Engineer: The target is a DUF952 domain-containing protein from Bacillota: MILHCIKKIDWEDRKNKTSWGEEELAKDGFIHCSTIELFWRVTKFFEEVEDELVILCIDEDQLDSEVVYEDTENTGKLFPHVYGLINNDAVVDVLPYLRDEEGQYIKNKEFIEFEDE

The starting minibinder is: NEAERQALELIKQMEVARAAAEKRIERNLERIQEQLESEDGSEEFLLEYIREIFQAIERFENQLASLLQGLADVARAQ

Analyst: All structures and binding effects here are computed, not measured.

Engineer: For the first round, tell me what histidine in place of the binder's Lys12, with serine in place of Glu48, does to affinity.

Analyst: It raises predicted affinity greatly, and this variant becomes the template for further mutations. On the binder's first helix, Lys12 forms a salt bridge with target Glu22, while His12 rests against it and forms a hydrogen bond. Position 48, on the second helix, has no lasting contact either way. Elsewhere, binder Lys23 and Phe45 gain contacts with target Gly29 and Asn74 respectively, and binder Arg27 loses its salt bridge to target Asp28. Neither mutation can take the credit alone.

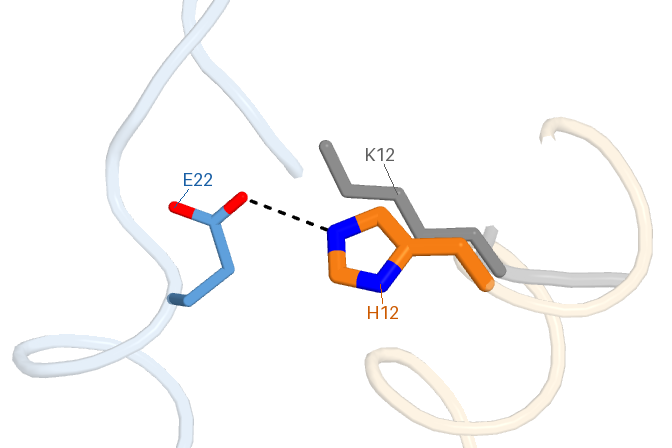
Histidine in place of Lys12 beside target Glu22, with the old side chain gray, the new one orange and the target blue. Each close-up shows one of several predicted models, with close polar atoms joined by dashes; the text counts only contacts that most of the models share.

Engineer: Is methionine in place of Arg59 an improvement over the template?

Analyst: No, it's predicted to be a large step backward. Arg59, on the second helix, pairs with target Glu66 and lies against target Tyr83. With methionine, the binder has no reliable placement. Methionine is long but uncharged, so the missing salt bridge is a likely cause.

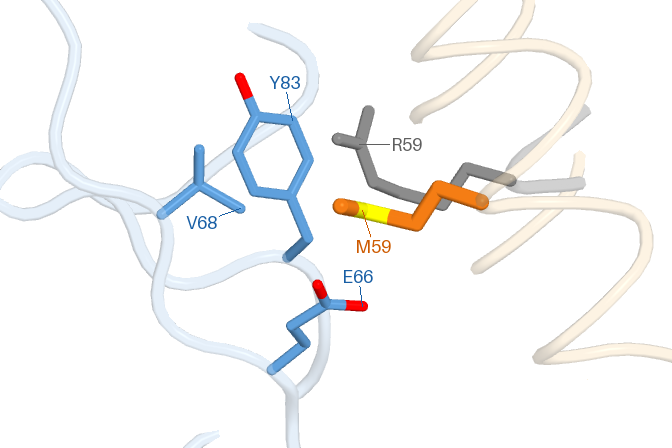
Methionine in place of Arg59, with target Glu66, Val68 and Tyr83.

Engineer: What would you expect from glutamine in place of Glu52?

Analyst: Expect stronger binding, probably, and the template takes this mutation. On the second helix, Glu52 only grazes target Thr72, whereas Gln52 settles against it. Glu52 also lies near target Glu70 in the starting design, so a neutral amide may ease repulsion between negative charges.

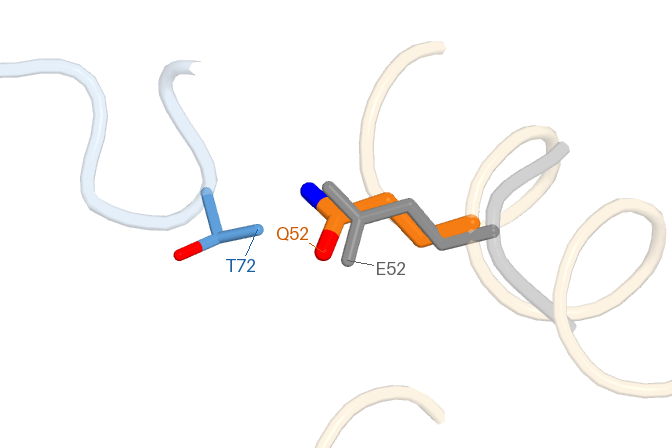
Glutamine in place of Glu52, with target Thr72.

Engineer: Tell me what phenylalanine in place of both Val16 and Arg59 does to affinity.

Analyst: It lowers predicted affinity sharply. In the template, Val16 on the first helix nestles against target Leu25 and Leu85, and Arg59 pairs with target Glu66. The variant has no dependable bound arrangement. Crowding at 16 and lost charge at 59 could both contribute.

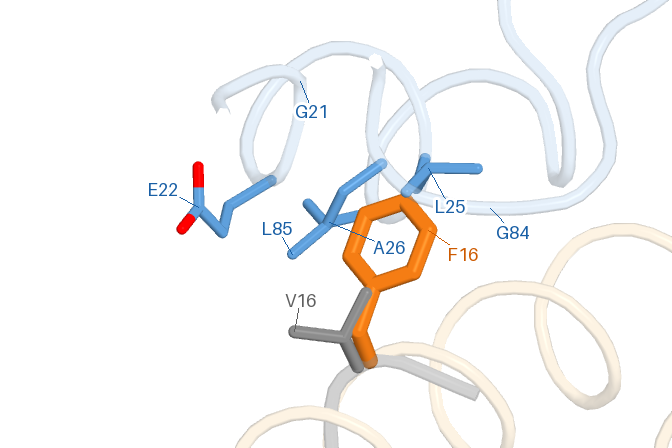
Phenylalanine in place of Val16, overlaid on the template's pose, with target Glu22, Leu25 and Leu85.

Engineer: Does glutamate in place of Lys23, with lysine in place of Arg24, improve on the template?

Analyst: No, modelled binding is far weaker. Both sit on the first helix. Lys23 lies along target Ala26 through Gly29, while Arg24 hydrogen-bonds to the backbone of target Asp28 and touches Gly29 and Phe30. One mutation reverses a charge and the other removes arginine's broad hydrogen-bonding group, but the variant's placement is uncertain and this round cannot separate them.

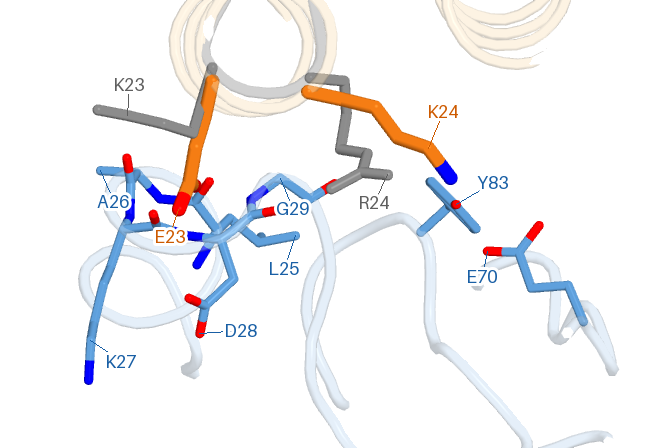
Glutamate in place of Lys23 and lysine in place of Arg24, overlaid on the template's pose, with target Leu25 through Gly29, Glu70 and Tyr83.

Engineer: What would you expect with glutamine in place of Val16?

Analyst: Expect much weaker binding, likely. No trustworthy complex emerges. Valine offers a compact hydrophobic surface to target Leu25 and Leu85, and a longer, polar side chain probably suits that patch poorly.

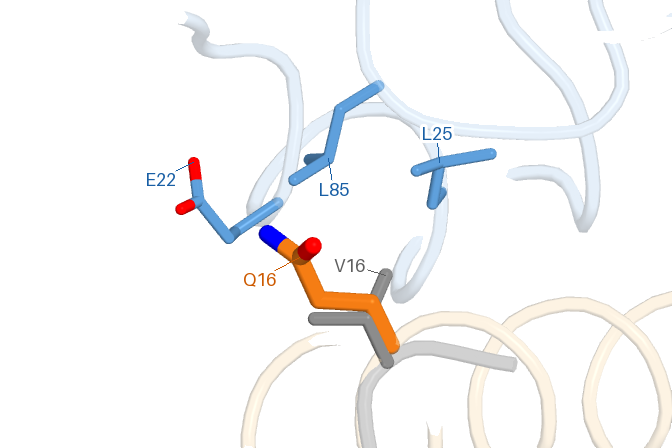
Glutamine in place of Val16, overlaid on the template's pose, with target Glu22, Leu25 and Leu85.

Engineer: Tell me what leucine in place of Val16 does to affinity.

Analyst: It lowers computed affinity greatly. Leu16 still reaches target Leu85 but loses Leu25. Binder Ala20 also loses that leucine, and His12 parts from target Glu22, although Ser48 gains a hydrogen bond to target Asn74. Hydrophobicity alone seems insufficient: the larger side chain may push the first helix out of position.

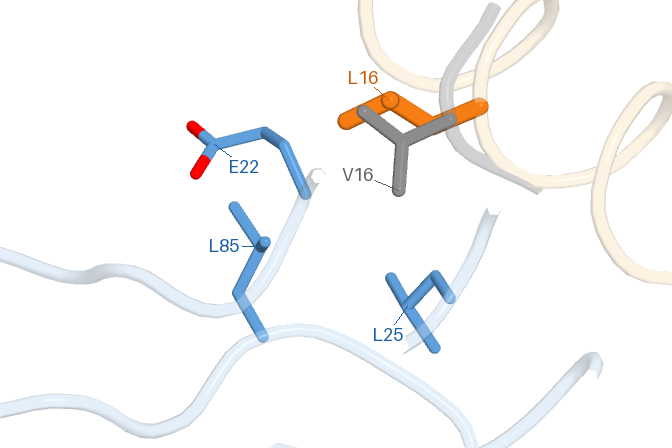
Leucine in place of Val16, with target Glu22, Leu25 and Leu85.

Engineer: Is tyrosine in place of Gln63 an improvement?

Analyst: No, it's a big step backward in predicted binding. Gln63, on the second helix, hydrogen-bonds to the backbone of target Tyr83, while Tyr63 finds no stable partner. Binder Lys23 also loses target Gly29, though Gln52 gains a hydrogen bond to the backbone of target Thr72. The rigid ring probably cannot put a polar group where the amide sits.

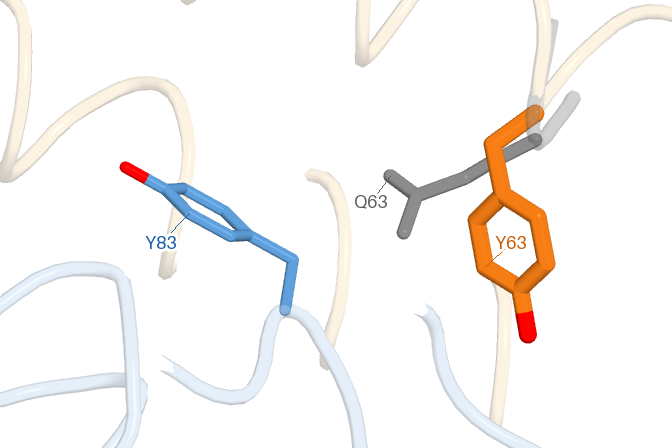
Tyrosine in place of Gln63, with target Tyr83.

Engineer: What would you expect from tyrosine in place of both His12 and Arg31?

Analyst: Expect roughly unchanged binding, so the template stays. Like histidine, Tyr12 touches and hydrogen-bonds to target Glu22. Further along the first helix, Arg31 has a salt bridge to target Glu73 and a hydrogen bond to the Thr72 backbone. Tyr31 instead leans on Glu73 and hydrogen-bonds to it. Both mutations may be tolerated, or their effects may cancel.

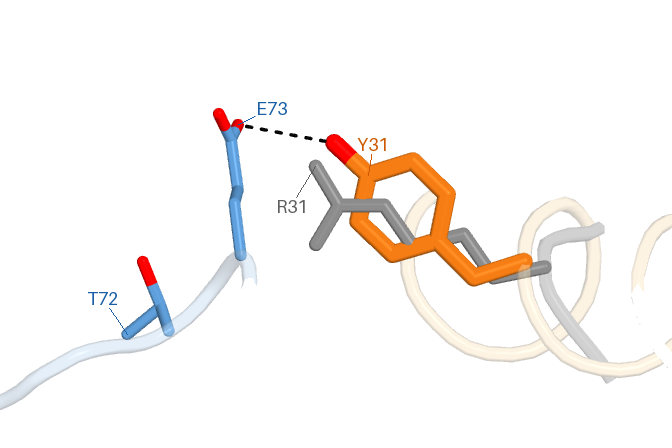
Tyrosine in place of Arg31, with target Thr72 and Glu73.

Engineer: Tell me what threonine in place of Ala20 does to affinity.

Analyst: It lowers predicted affinity steeply. Ala20, on the first helix, fits against target Leu25 and Gly29, and the threonine variant cannot be placed with confidence. Glycine lets a helix approach closely, which may leave little room for a branched side chain.

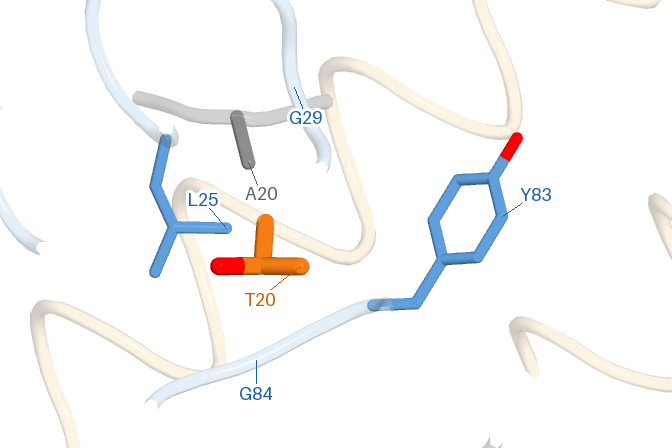
Threonine in place of Ala20, with target Leu25, Gly29, Tyr83 and Gly84.

Engineer: Does isoleucine in place of Ala20 improve on the template?

Analyst: No, computed binding is much weaker. Ile20 keeps alanine's contacts and adds target Tyr83, and binder Ser48 and Gln52 gain hydrogen bonds. However, His12 loses target Glu22 and Val16 loses target Leu25. The extra bulk may lever that end of the helix away, so a residue can gain contacts while its neighbours pay for them.

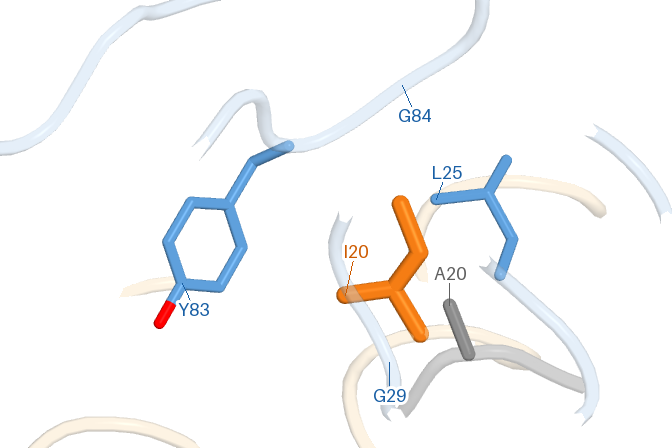
Isoleucine in place of Ala20, with target Leu25, Gly29, Tyr83 and Gly84.

Engineer: What would you expect from glutamate in place of Lys23 on its own?

Analyst: Expect far weaker binding, likely. Lys23 runs along target Ala26, Lys27, Asp28 and Gly29, while the variant has no well-defined position on the target. A negative charge may be unwelcome near Asp28 and the backbone carbonyls at the end of that target helix. This mutation is damaging enough alone, so the effect of lysine in place of Arg24 remains unknown.

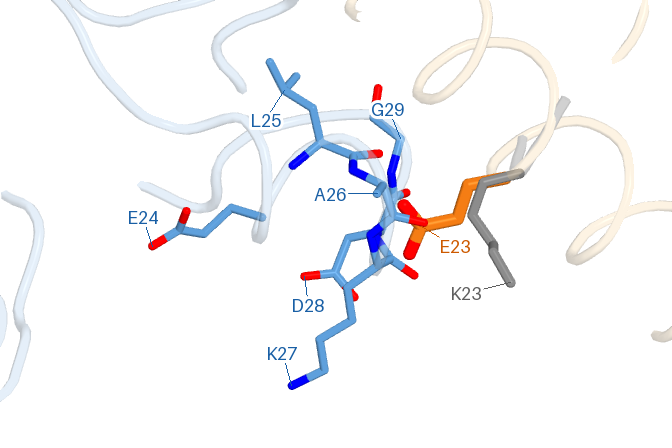
Glutamate in place of Lys23, overlaid on the template's pose, with target Glu24 through Gly29.

Engineer: Tell me what tyrosine in place of Phe45, with glutamine in place of Arg59, does to affinity.

Analyst: It lowers modelled affinity greatly. At position 45, on the second helix, either ring rests on target Asn74. Gln59 keeps target Tyr83 but loses the salt bridge to Glu66. Binder Arg24 also gains contact with Tyr83 while losing its bond to the target Asp28 backbone. The lost charge at 59 fits the methionine result, though Tyr45 may contribute.

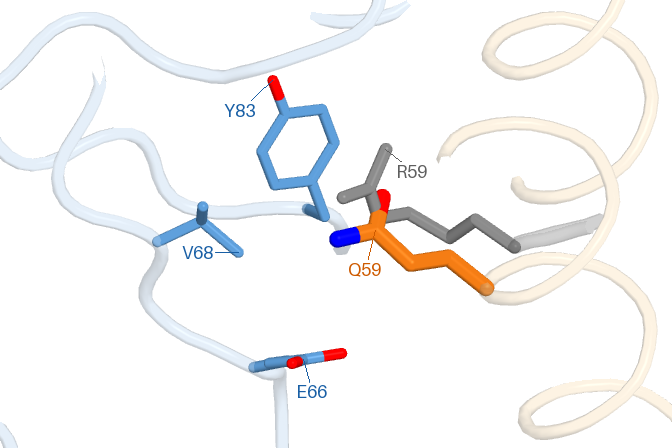
Glutamine in place of Arg59, with target Glu66, Val68 and Tyr83.

Engineer: Is tyrosine in place of His12, with lysine in place of Phe45, an improvement?

Analyst: No, the prediction is a major step backward. Tyr12 preserves the contacts with target Glu22, but Lys45 loses the ring's hold on target Asn74, and binder Gln52 slips off target Thr72. That points toward position 45 without isolating it.

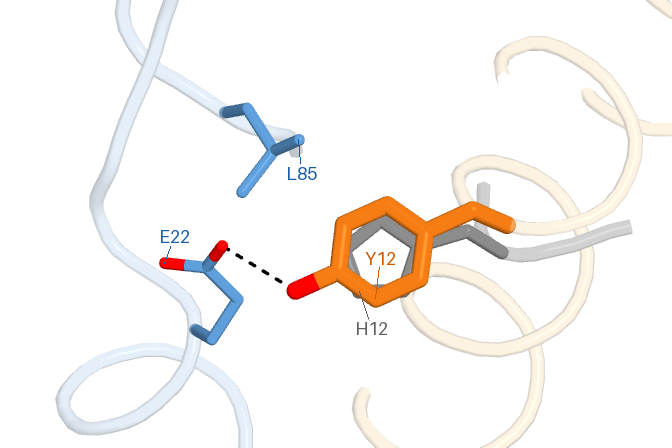
Tyrosine in place of His12, with target Glu22 and Leu85.

Engineer: What would you expect with alanine in place of Phe45?

Analyst: Expect weaker binding, likely. The phenyl ring lies against target Asn74, while alanine makes no persistent contact. Its methyl group is presumably too short, which suggests that the ring supplies useful packing even against a polar residue.

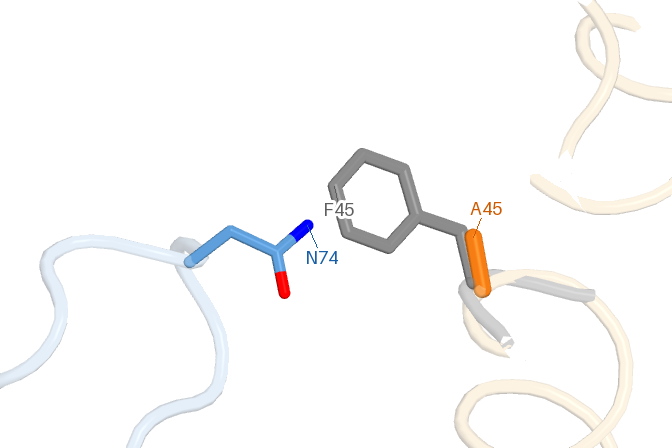
Alanine in place of Phe45, with target Asn74.

Engineer: Tell me what tyrosine in place of Phe45, with alanine in place of Tyr49, does to affinity.

Analyst: It lowers predicted affinity. Tyr45 maintains the ring contact with target Asn74. One helical turn along, Tyr49 hydrogen-bonds to the same asparagine, and Ala49 no longer reaches the target. That lost bond is a plausible cause, although neither mutation appears alone.

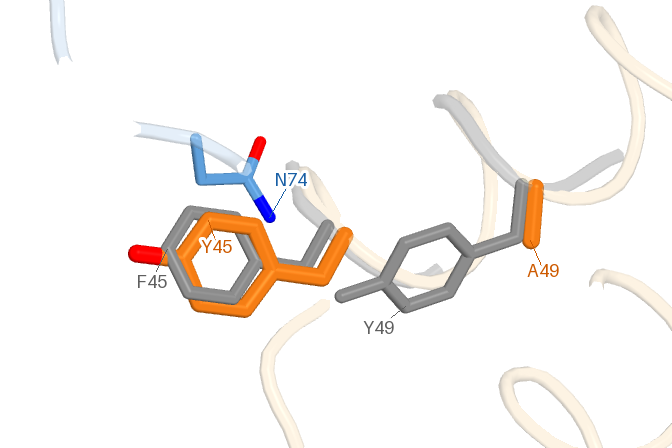
Tyrosine in place of Phe45 and alanine in place of Tyr49, with target Asn74.

Engineer: Is histidine in place of Arg31 an improvement over the template?

Analyst: Yes, a predicted improvement, and it joins the template. His31 hydrogen-bonds to target Glu73, giving up arginine's salt bridge there and its bond to the target Thr72 backbone. Binder Arg27 now pairs with Glu73, Arg24 reaches target Tyr83, and Ser48 hydrogen-bonds to target Asn74. The benefit may come from this rearrangement, with the shorter histidine letting Arg27 share the glutamate.

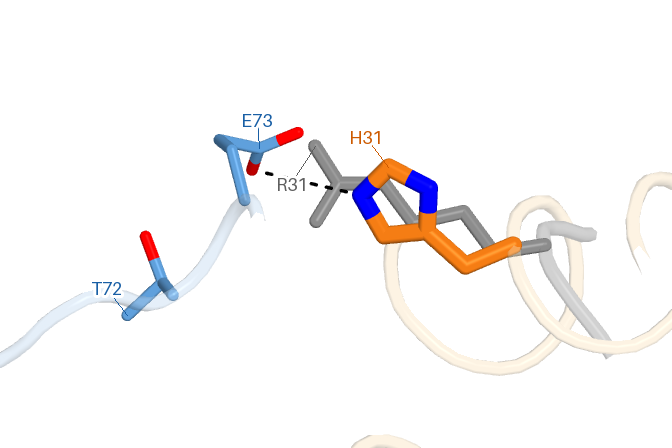
Histidine in place of Arg31, with target Thr72 and Glu73.

Engineer: What would you expect from asparagine in place of His12, with methionine in place of Arg59?

Analyst: Expect much weaker binding, probably. Asn12 loses touch with target Glu22, and Met59 stays against target Tyr83 without the salt bridge to Glu66. Binder Lys23 loses target Gly29, and Arg24 loses target Phe30 and the Asp28 backbone, which binder Arg27 picks up. Methionine alone is very costly in an earlier template, so asparagine's share is unclear.

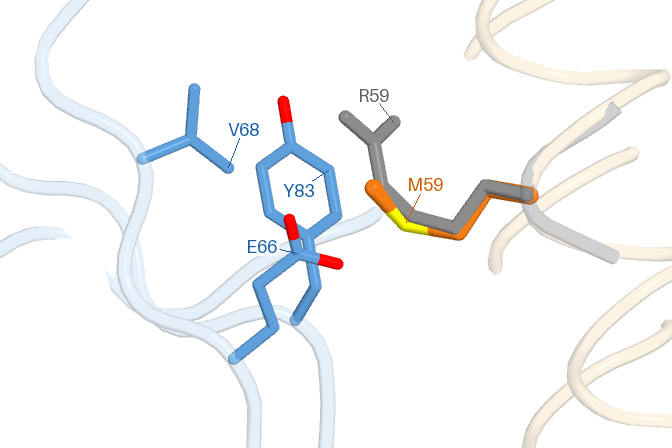
Methionine in place of Arg59, with target Glu66, Val68 and Tyr83.

Engineer: Which design comes out best overall?

Analyst: The one carrying His12, His31, Ser48 and Gln52. It is predicted to bind far better than the start, with a confidently modelled interface. Its sequence is: NEAERQALELIHQMEVARAAAEKRIERNLEHIQEQLESEDGSEEFLLSYIRQIFQAIERFENQLASLLQGLADVARAQ

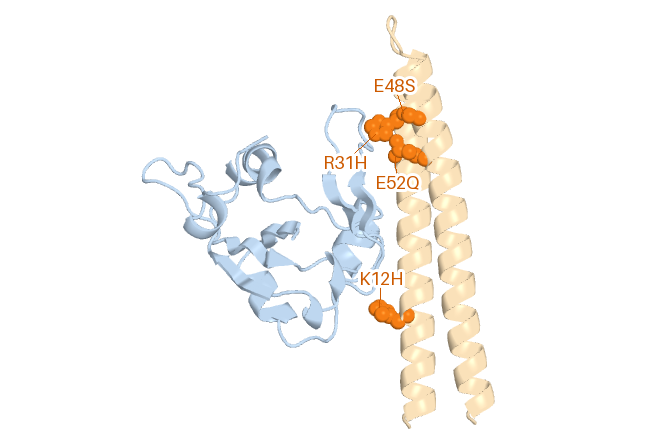
The whole final complex, with the target pale blue, the binder pale orange and the side chains that differ from the start as orange spheres.

Engineer: What does this target want from a binder?

Analyst: On the first helix, the predictions favor small hydrophobic side chains, Val16 and Ala20, against the target patch around Leu25 and Gly29. Long, positive Lys23 and Arg24 cover target Ala26 through Phe30. His12 offers a hydrogen-bonding ring to target Glu22, though its effect is never isolated, and compact His31 shares target Glu73 with positive Arg27.

On the second helix, they favor positive Arg59 for target Glu66, the Gln63 amide for the target Tyr83 backbone, and neutral Gln52 beside target Thr72. Aromatic Phe45 and Tyr49 gather around target Asn74, along with the Ser48 hydroxyl.

They argue against larger side chains at binder positions 16 and 20, negative charge at 23 or 52, an uncharged residue at 59, tyrosine at 63, and removing the ring at 45 or, less certainly, at 49.